A nanobody against bacterial 7,8-dihydroneopterin aldolase

Target sequence: MGVIRIHNMSFFGYHGVSQAEKEIGKRYTVDIELAYDTRKASVSDDLRDTINYEDVYRAVGELVTRNTFHLTETLAERIAQAVFETFEPVGLRVKVRKNNPPFPGNLDYIEIETTRGEI

Starting nanobody: QVQLQESGGGLVQAGGSLRLSCAASGRDANPIIMGWFRQAPGKEREFVTAIFSNRGRTNYADSVKGRFTISRDNAKNTAYLQMNSLKPEDTAVYYCAGVYPGPGLSEEEARYWGQGTQVTVSS

The predicted pose of the binder on its target:
């Protein structure tokens, strides 16, 4: 059993409840961890037998850029659902960071983590 | 840009078979999901089948399960649809599509479309 980790995938999205968030948008960063059985791919040395991380990147990008959700939790759950169903890993961890949250606080981002399967 | 070209359509008698091909070309010609949709006269376009780049996973509409088989040759960036035991109800324009993950395998997730190929099944 092995894990592939994809760190800091950055996309521009229009999520949130305020008019400013919906019109101006924000940079979102996403981490994904996928647990899967690496033994078949290691024998064949064939991309068709592994989870292609470029495909995961493109899938996450589509979900962040082509949807508009009110809550960061909704975005995180939808990414987790789509990636888990599409790539069928044994386990999945998704972290979504909303940078520069819309309030006058001193923090860099909020982060939502959700998981599927065994990780 | 990915461009999709279908081929293999035609006229066939009920109970017969046809094999459709969908060749993908252009920059980044490796859609995560390649699928087939069809549109009968006067009806909305409906999902038929899809094949995932991930380990060859497939999905079929209930109406075609056991009769249609989708396959994919990644070296040629081509998907194939083997249609057996054809019925007059299968008459439609068949469209190849490149689909991205989302809520379901619907037209809204399709990003790239072919021009369509006519399949006609006579009694």
């Amino acid at each position: 059993m092995g894990v592939i980790r994809i760190h800091n995938m950055s996309f521009f999205g229009y999520h949130g409840v305020s008019q400013a968030e919906k019109e101006i948008g924000k940079r979102y960063t996403v981490d994904i961890e996928l647990a899967y059985d690496t033994r078949k791919a290691s024998v064949s040395d064939d991309l068709r037998d592994t989870i292609n991380y470029e495909d995961v990147y493109r899938a996450v990008g589509e979900l962040v850029t082509r949807n508009t959700f009110h809550l960061t939790e909704t975005l995180a759950e939808r990414i987790a659902q789509a990636v888990f169903e599409t790539f069928e890993p044994v386990g999945l961890r998704v972290k979504v960071r909303k940078n520069n949250p819309p309030f006058p606080g001193n923090l860099d981002y909020i982060e939502i983590e959700t998981t599927r399967g065994e990780i | 840009q990915v461009q999709l070209q279908e081929s293999g359509g035609g006229l066939v008698q009920a109970g017969g078979s046809l094999r459709l091909s969908c060749a993908a070309s252009g920059r980044d010609a490796n859609p995560i999901i390649m699928g087939w949709f069809r549109q009968a006269p006067g009806k909305e376009r409906e999902f038929v089948t899809a094949i995932f780049s991930n380990r060859g996973r497939t999905n079929y509409a209930d109406s075609v399960k056991g009769r249609f088989t989708i396959s994919r040759d990644n070296a040629k960036n081509t998907a194939y649809l083997q249609m057996n035991s054809l019925k007059p109800e299968d008459t439609a324009v068949y469209y190849c599509a490149g689909v991205y993950p989302g809520p379901g395998l619907s037209e809204e997730e399709a990003r790239y479309w072919g021009q369509g190929t006519q399949v006609t099944v006579s009694s």

The site on the aldolase was mostly helical, with acidic Asp55, Glu62, Glu85 and Glu88, basic Arg58 and Arg66, and uncharged Ala59, Thr86 and Phe87. Nanobody CDR1 met target Asp55 to Ala59, CDR2 mainly Asp55 and Glu85 to Glu88, and CDR3 Ala59, Glu62, Arg66 and Thr86. Numbering is sequential along each chain, and all replacements were in the nanobody. Structures and effects on binding were both computed, not measured. Each mutant was made from, and compared with, the best design so far, called the reference.

1. The mutant with proline 31 to isoleucine, proline 101 to leucine and arginine 111 to glutamate was predicted to bind less well than the reference. Pro31 had made no steady contact, Pro101 had rested on target Ala59 and Thr86, and Arg111 had formed a salt bridge with target Glu62. The mutant could not be placed reliably, but Glu111 may have turned that attraction into repulsion.

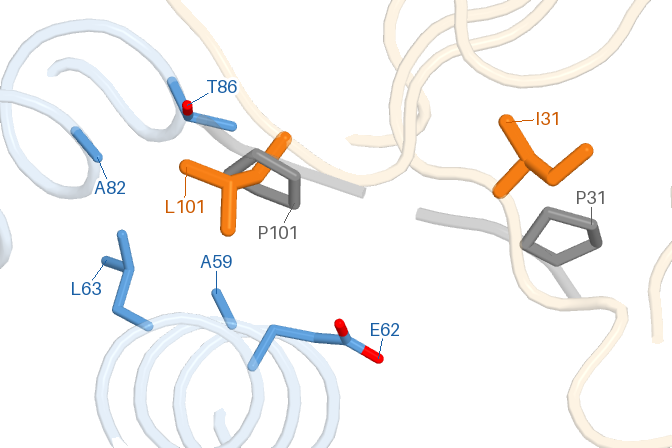
Proline 101 to leucine and proline 31 to isoleucine (old side chains gray, new orange), with target Ala59, Glu62 and Thr86 (blue). Throughout, dashed lines are the polar contacts of just the one model drawn; the description keeps to bonds found in a majority of the models.

2. Introducing asparagine 54 to aspartate, arginine 57 to asparagine and tyrosine 100 to glutamate sharply lowered predicted binding. The original residues had respectively engaged target Phe87, Glu85 and Glu88, and Glu62. No dependable pose emerged; added negative charge probably suited this acidic surface poorly.

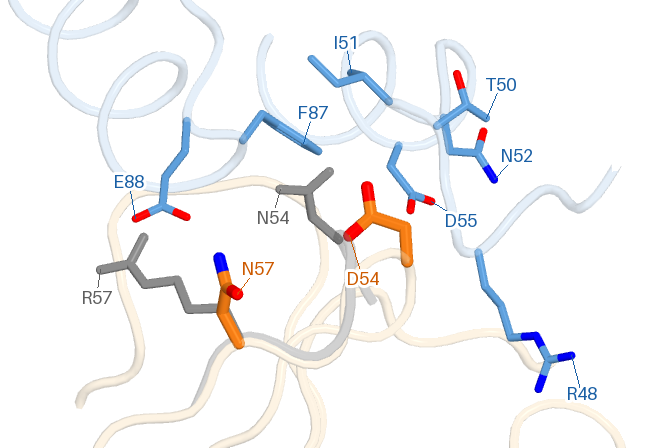
Arginine 57 to asparagine and asparagine 54 to aspartate, overlaid on the reference pose, with target Asp55, Phe87 and Glu88.

3. The outcome of proline 103 to threonine was a predicted gain in binding, and this mutant became the reference. Neither residue contacted the target steadily, so contacts did not explain the gain. Removing proline may have relaxed the CDR3 backbone.

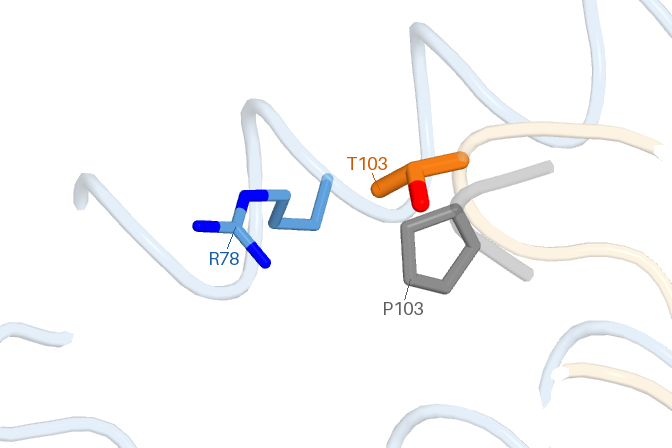
Proline 103 to threonine, with target Arg78.

4. With asparagine 30 to glutamine, isoleucine 33 to valine and arginine 57 to lysine, modelled binding was far looser and the pose uncertain. The Asn30 backbone had hydrogen-bonded to target Arg58, and Ile33 had grazed target Thr86. Arg57 had held both target Glu88 and the Glu85 backbone, a double role that lysine may fill less well than arginine's broad guanidinium group.

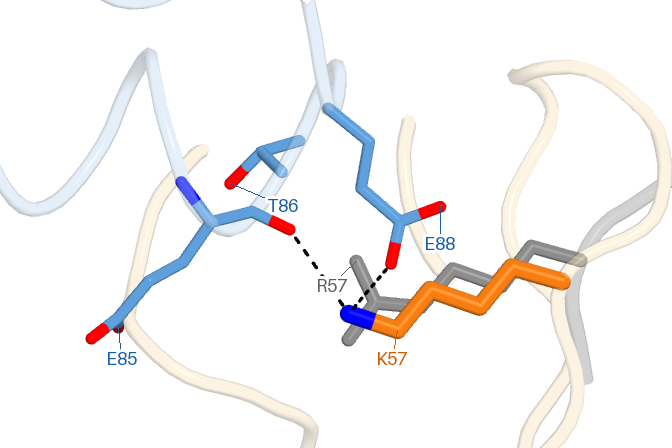
Arginine 57 to lysine, with target Glu85, Thr86 and Glu88.

5. The mutant with isoleucine 32 to methionine, arginine 57 to lysine and glycine 102 to methionine was far inferior in predicted binding. Ile32 had packed against target Asp55, Arg58 and Ala59, while Gly102 had skimmed target Ala82 and Glu85. Without a trustworthy pose, crowding at 102 and the repeated loss of Arg57 remained only suspects.

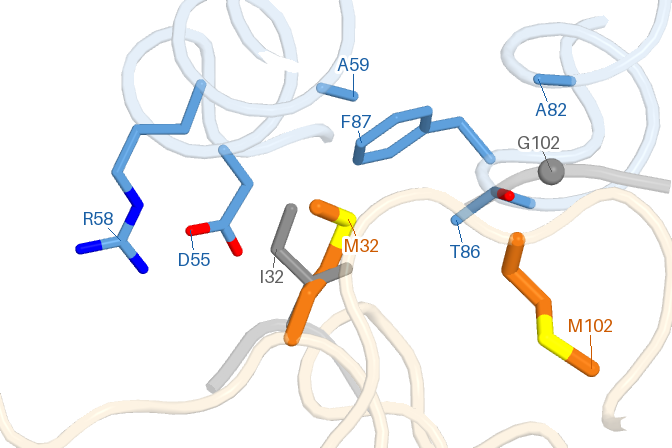
Isoleucine 32 and glycine 102 to methionine, with target Asp55, Ala59 and Ala82.

6. Introducing proline 101 to tyrosine, serine 106 to aspartate and arginine 111 to lysine raised predicted binding, and all three were kept. Tyr101 packed against target Glu62, Leu63 and Ala82 instead of Ala59 and Thr86, its larger ring plausibly filling more space between the helices. Lys111 exchanged target Glu62 and Arg66 for a hydrogen bond to Asn67, and position 106 remained without a steady partner. The pose also shifted, rearranging CDR1 contacts, so no single replacement could be credited.

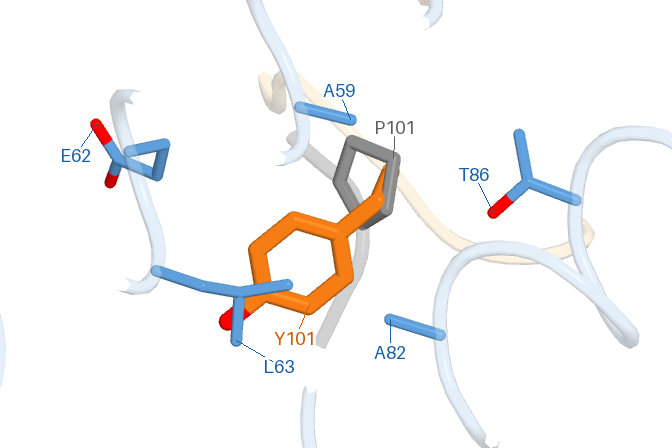
Proline 101 to tyrosine, with target Glu62, Leu63 and Ala82.

7. The outcome of serine 53 to arginine, arginine 55 to glycine and valine 99 to glycine was a computed gain in binding, giving a new reference. In CDR2, Arg53 turned a hydrogen bond with target Asp55 into a salt bridge, while Gly55 gave up a bridge to target Glu88. Position 99 had no lasting contact either way. Nanobody Phe52 gained packing against target Thr86, and Arg57 gained hydrogen bonds to the target backbone at Glu85 and Thr86. Moving the positive charge may have seated the loop better.

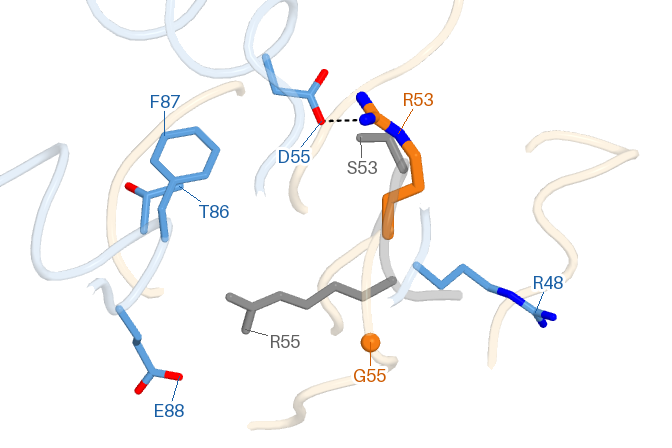
Arginine 55 to glycine and serine 53 to arginine, with target Asp55 and Glu88.

8. With tyrosine 100 to isoleucine, threonine 103 to valine and tyrosine 112 to alanine, predicted binding was much looser, with no reliable pose. Tyr100 had hydrogen-bonded to target Arg58 and lain against it and Glu62; isoleucine offers neither ring nor hydroxyl. Thr103, by now against target Glu85, and Tyr112, brushing target Arg58, may also have mattered.

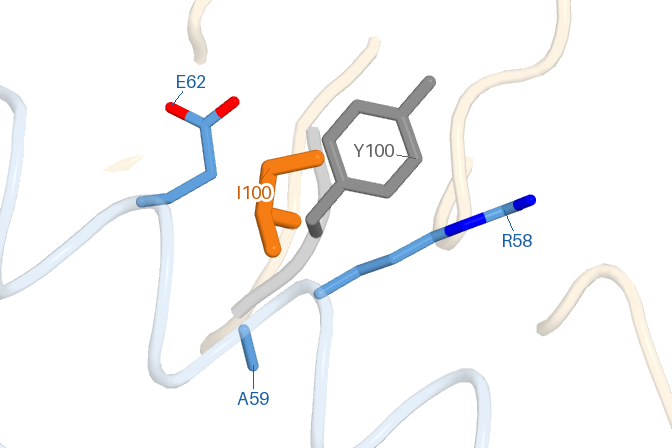
Tyrosine 100 to isoleucine, with target Arg58, Ala59 and Glu62.

9. The mutant with isoleucine 32 to leucine, tyrosine 100 to arginine and glycine 102 to alanine was far inferior in computed binding. Ile32 had touched target Asp55, and the Gly102 backbone had hydrogen-bonded to target Thr86. The new pose was unresolved, but Arg100 lacked the aromatic ring and might have repelled target Arg58.

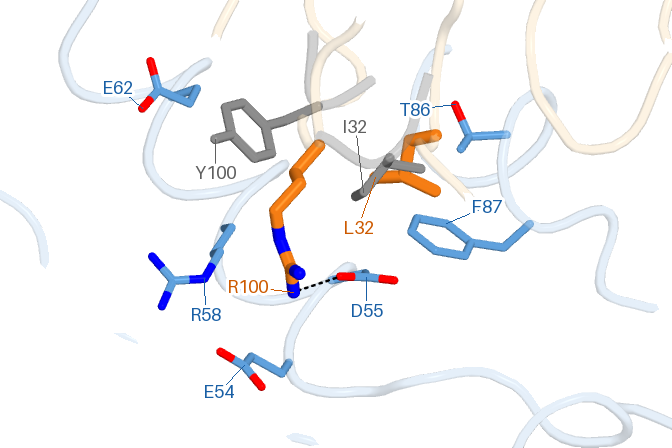
Tyrosine 100 to arginine and isoleucine 32 to leucine, with target Asp55, Arg58 and Glu62.

10. Introducing tyrosine 101 to lysine, alanine 110 to tyrosine and tyrosine 112 to serine greatly lowered expected binding and left no credible pose. The Ala110 backbone had hydrogen-bonded to target Arg66, and Tyr112 had been peripheral. Charged lysine was probably a poor substitute for the ring against nonpolar target Leu63 and Ala82.

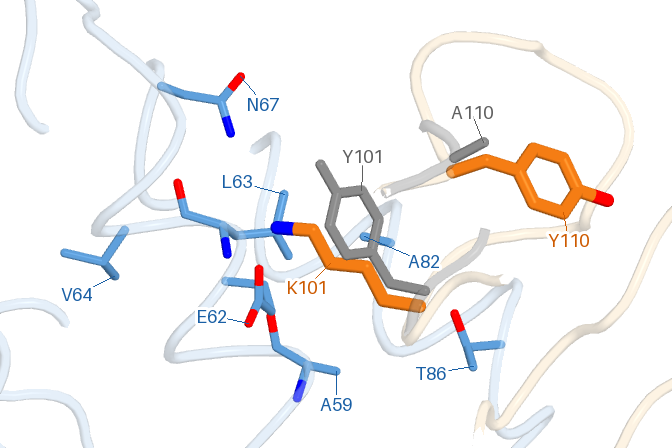
Tyrosine 101 to lysine and alanine 110 to tyrosine, overlaid on the reference pose, with target Leu63, Asn67 and Ala82.

11. The outcome of asparagine 54 to proline, glycine 102 to leucine and threonine 103 to valine was a large predicted loss of binding. Pro54 grazed target Asp55, Leu102 kept the backbone bond to target Thr86, and Val103 moved from target Glu85 to Gln81 and Ala82. The nanobody even gained a hydrogen bond to target Glu85 and a salt bridge to Arg78. Contacts therefore did not explain the loss; loop strain was one possibility.

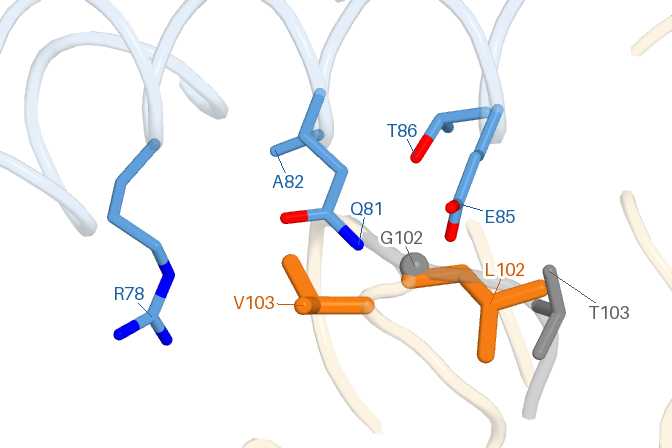
Glycine 102 to leucine and threonine 103 to valine, with target Gln81, Ala82 and Thr86.

12. With glutamate 108 to aspartate, the nanobody was predicted to bind much like the reference, which was retained. Both acids only brushed target Arg66, and an added contact between nanobody Tyr101 and target Ala59 brought no evident benefit.

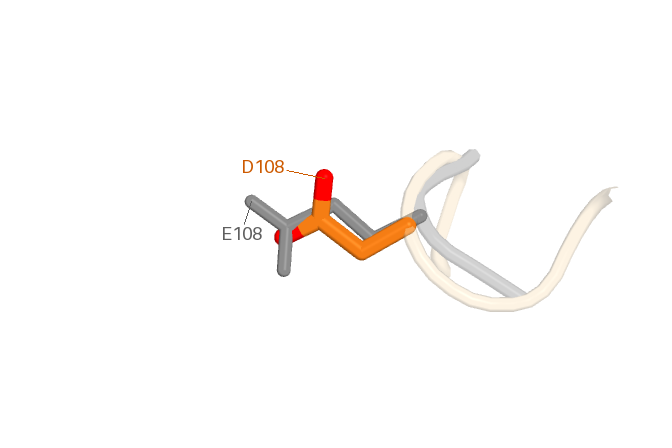
Glutamate 108 to aspartate, with no target residue near enough to draw.

13. The mutant with arginine 53 to serine, tyrosine 101 to leucine and lysine 111 to glutamate was far inferior in modelled binding and could not be positioned with confidence. It lost the Tyr101 ring and two salt-bridging side chains: Arg53 had paired with target Asp55, and Lys111, in this reference, with target Glu62. Any of these losses could have contributed.

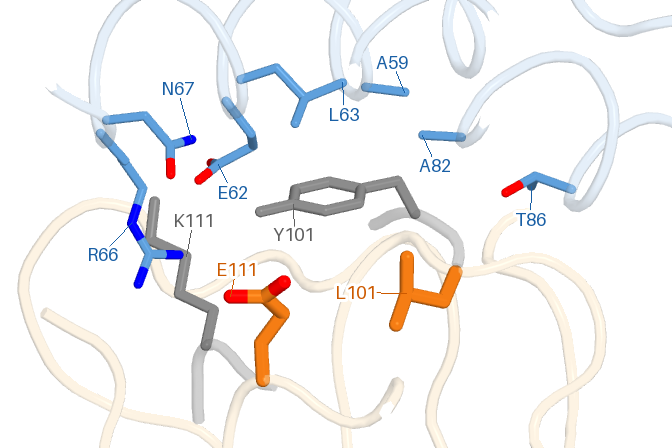
Tyrosine 101 to leucine and lysine 111 to glutamate, with target Glu62, Leu63 and Arg66.

14. Introducing arginine 53 to tyrosine, asparagine 54 to tryptophan and glutamate 109 to asparagine lowered predicted binding steeply, leaving the pose in doubt. Removing the charge of Glu109 near target Glu85 might have eased repulsion, but losing the bridge to target Asp55 and enlarging CDR2 probably cost more.

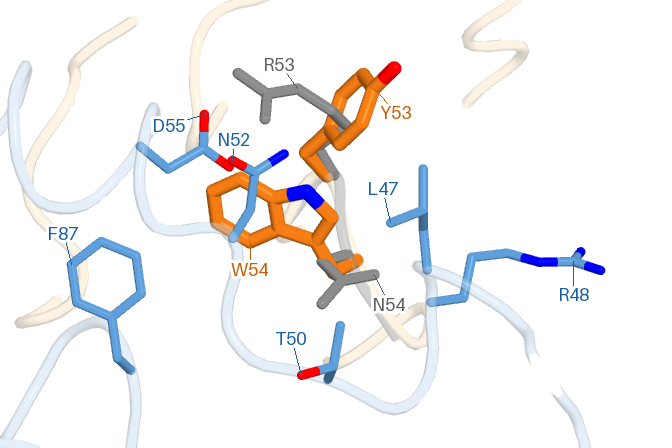
Asparagine 54 to tryptophan and arginine 53 to tyrosine, overlaid on the reference pose, with target Asp55 and Phe87.

15. The outcome of threonine 103 to aspartate was a loss of predicted binding. Both residues lay against target Glu85, so repulsion between neighbouring carboxylates was the likely cause.

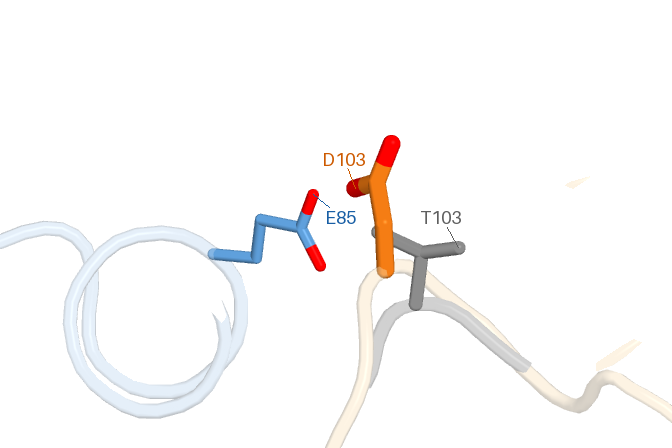
Threonine 103 to aspartate, with target Glu85.

16. With asparagine 54 to tyrosine, computed binding was far looser. Asn54 had lacked a steady partner, whereas Tyr54 hydrogen-bonded to target Asp55 and packed against it and Phe87. However, nanobody Arg57 lost its bond to the target Thr86 backbone. The ring may have disturbed CDR2 more than its new contacts repaid.

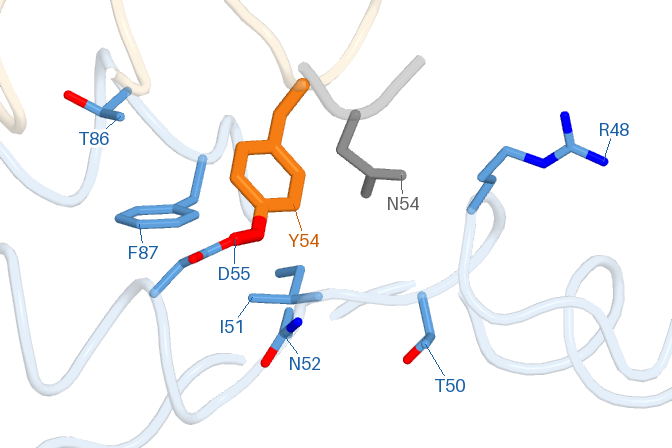
Asparagine 54 to tyrosine, with target Asp55, Thr86 and Phe87.

17. The mutant with isoleucine 32 to leucine, glycine 55 to tyrosine and alanine 110 to phenylalanine roughly matched the reference in predicted binding and was not kept. Leu32 retained target Asp55 and added Phe87, and Tyr55 reached target Arg48. Phe110 lost the backbone bond to target Arg66, and nanobody Phe52 left target Thr86, so gains and losses may have cancelled.

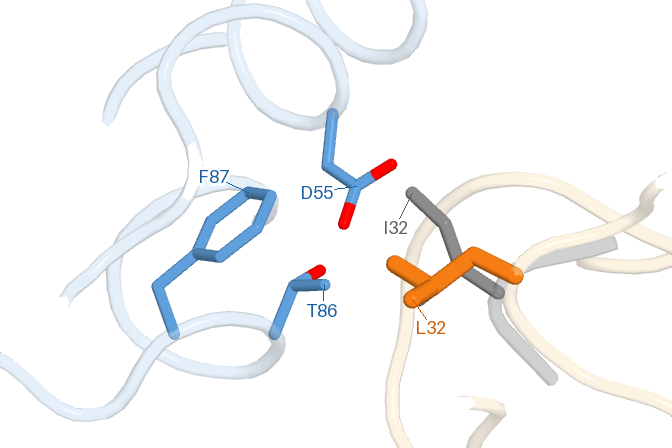
Isoleucine 32 to leucine, with target Asp55, Thr86 and Phe87.

The best design was mutant 7, which also carried the replacements from mutants 3 and 6. It was predicted to bind far better than the starting nanobody, with moderate confidence in its interface.

Final sequence: QVQLQESGGGLVQAGGSLRLSCAASGRDANPIIMGWFRQAPGKEREFVTAIFRNGGRTNYADSVKGRFTISRDNAKNTAYLQMNSLKPEDTAVYYCAGGYYGTGLDEEEAKYWGQGTQVTVSS

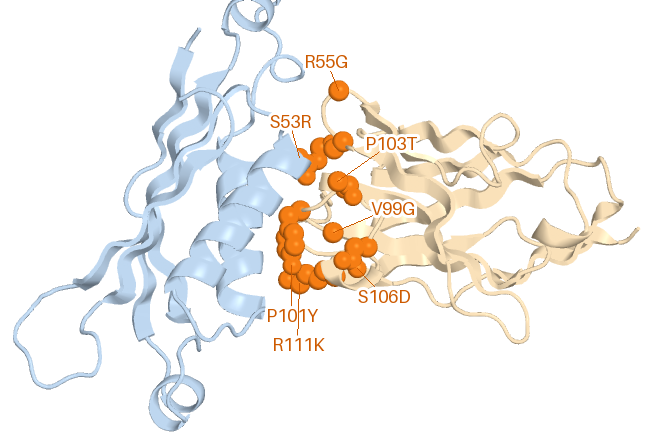
The final complex, with the target pale blue, the nanobody pale orange and side chains differing from the start as orange spheres.

The predictions favored positive side chains facing the target's acids: nanobody Arg53 at Asp55, Arg57 at Glu88 and Lys111 at Glu62. They also favored two CDR3 tyrosines, Tyr100 against target Arg58 and Glu62, and Tyr101 against target Glu62, Leu63 and Ala82. Support came from the nanobody's aliphatic residue at 32, aromatic Phe52, small Gly102 and neutral Thr103. Most of these preferences were inferred from combined replacements. Single replacements argued directly against aspartate at 103 and tyrosine at 54, while combinations warned against glutamate at 111, lysine at 57 and losing the tyrosine at 100 or 101. Additional contacts alone were a poor guide to predicted binding.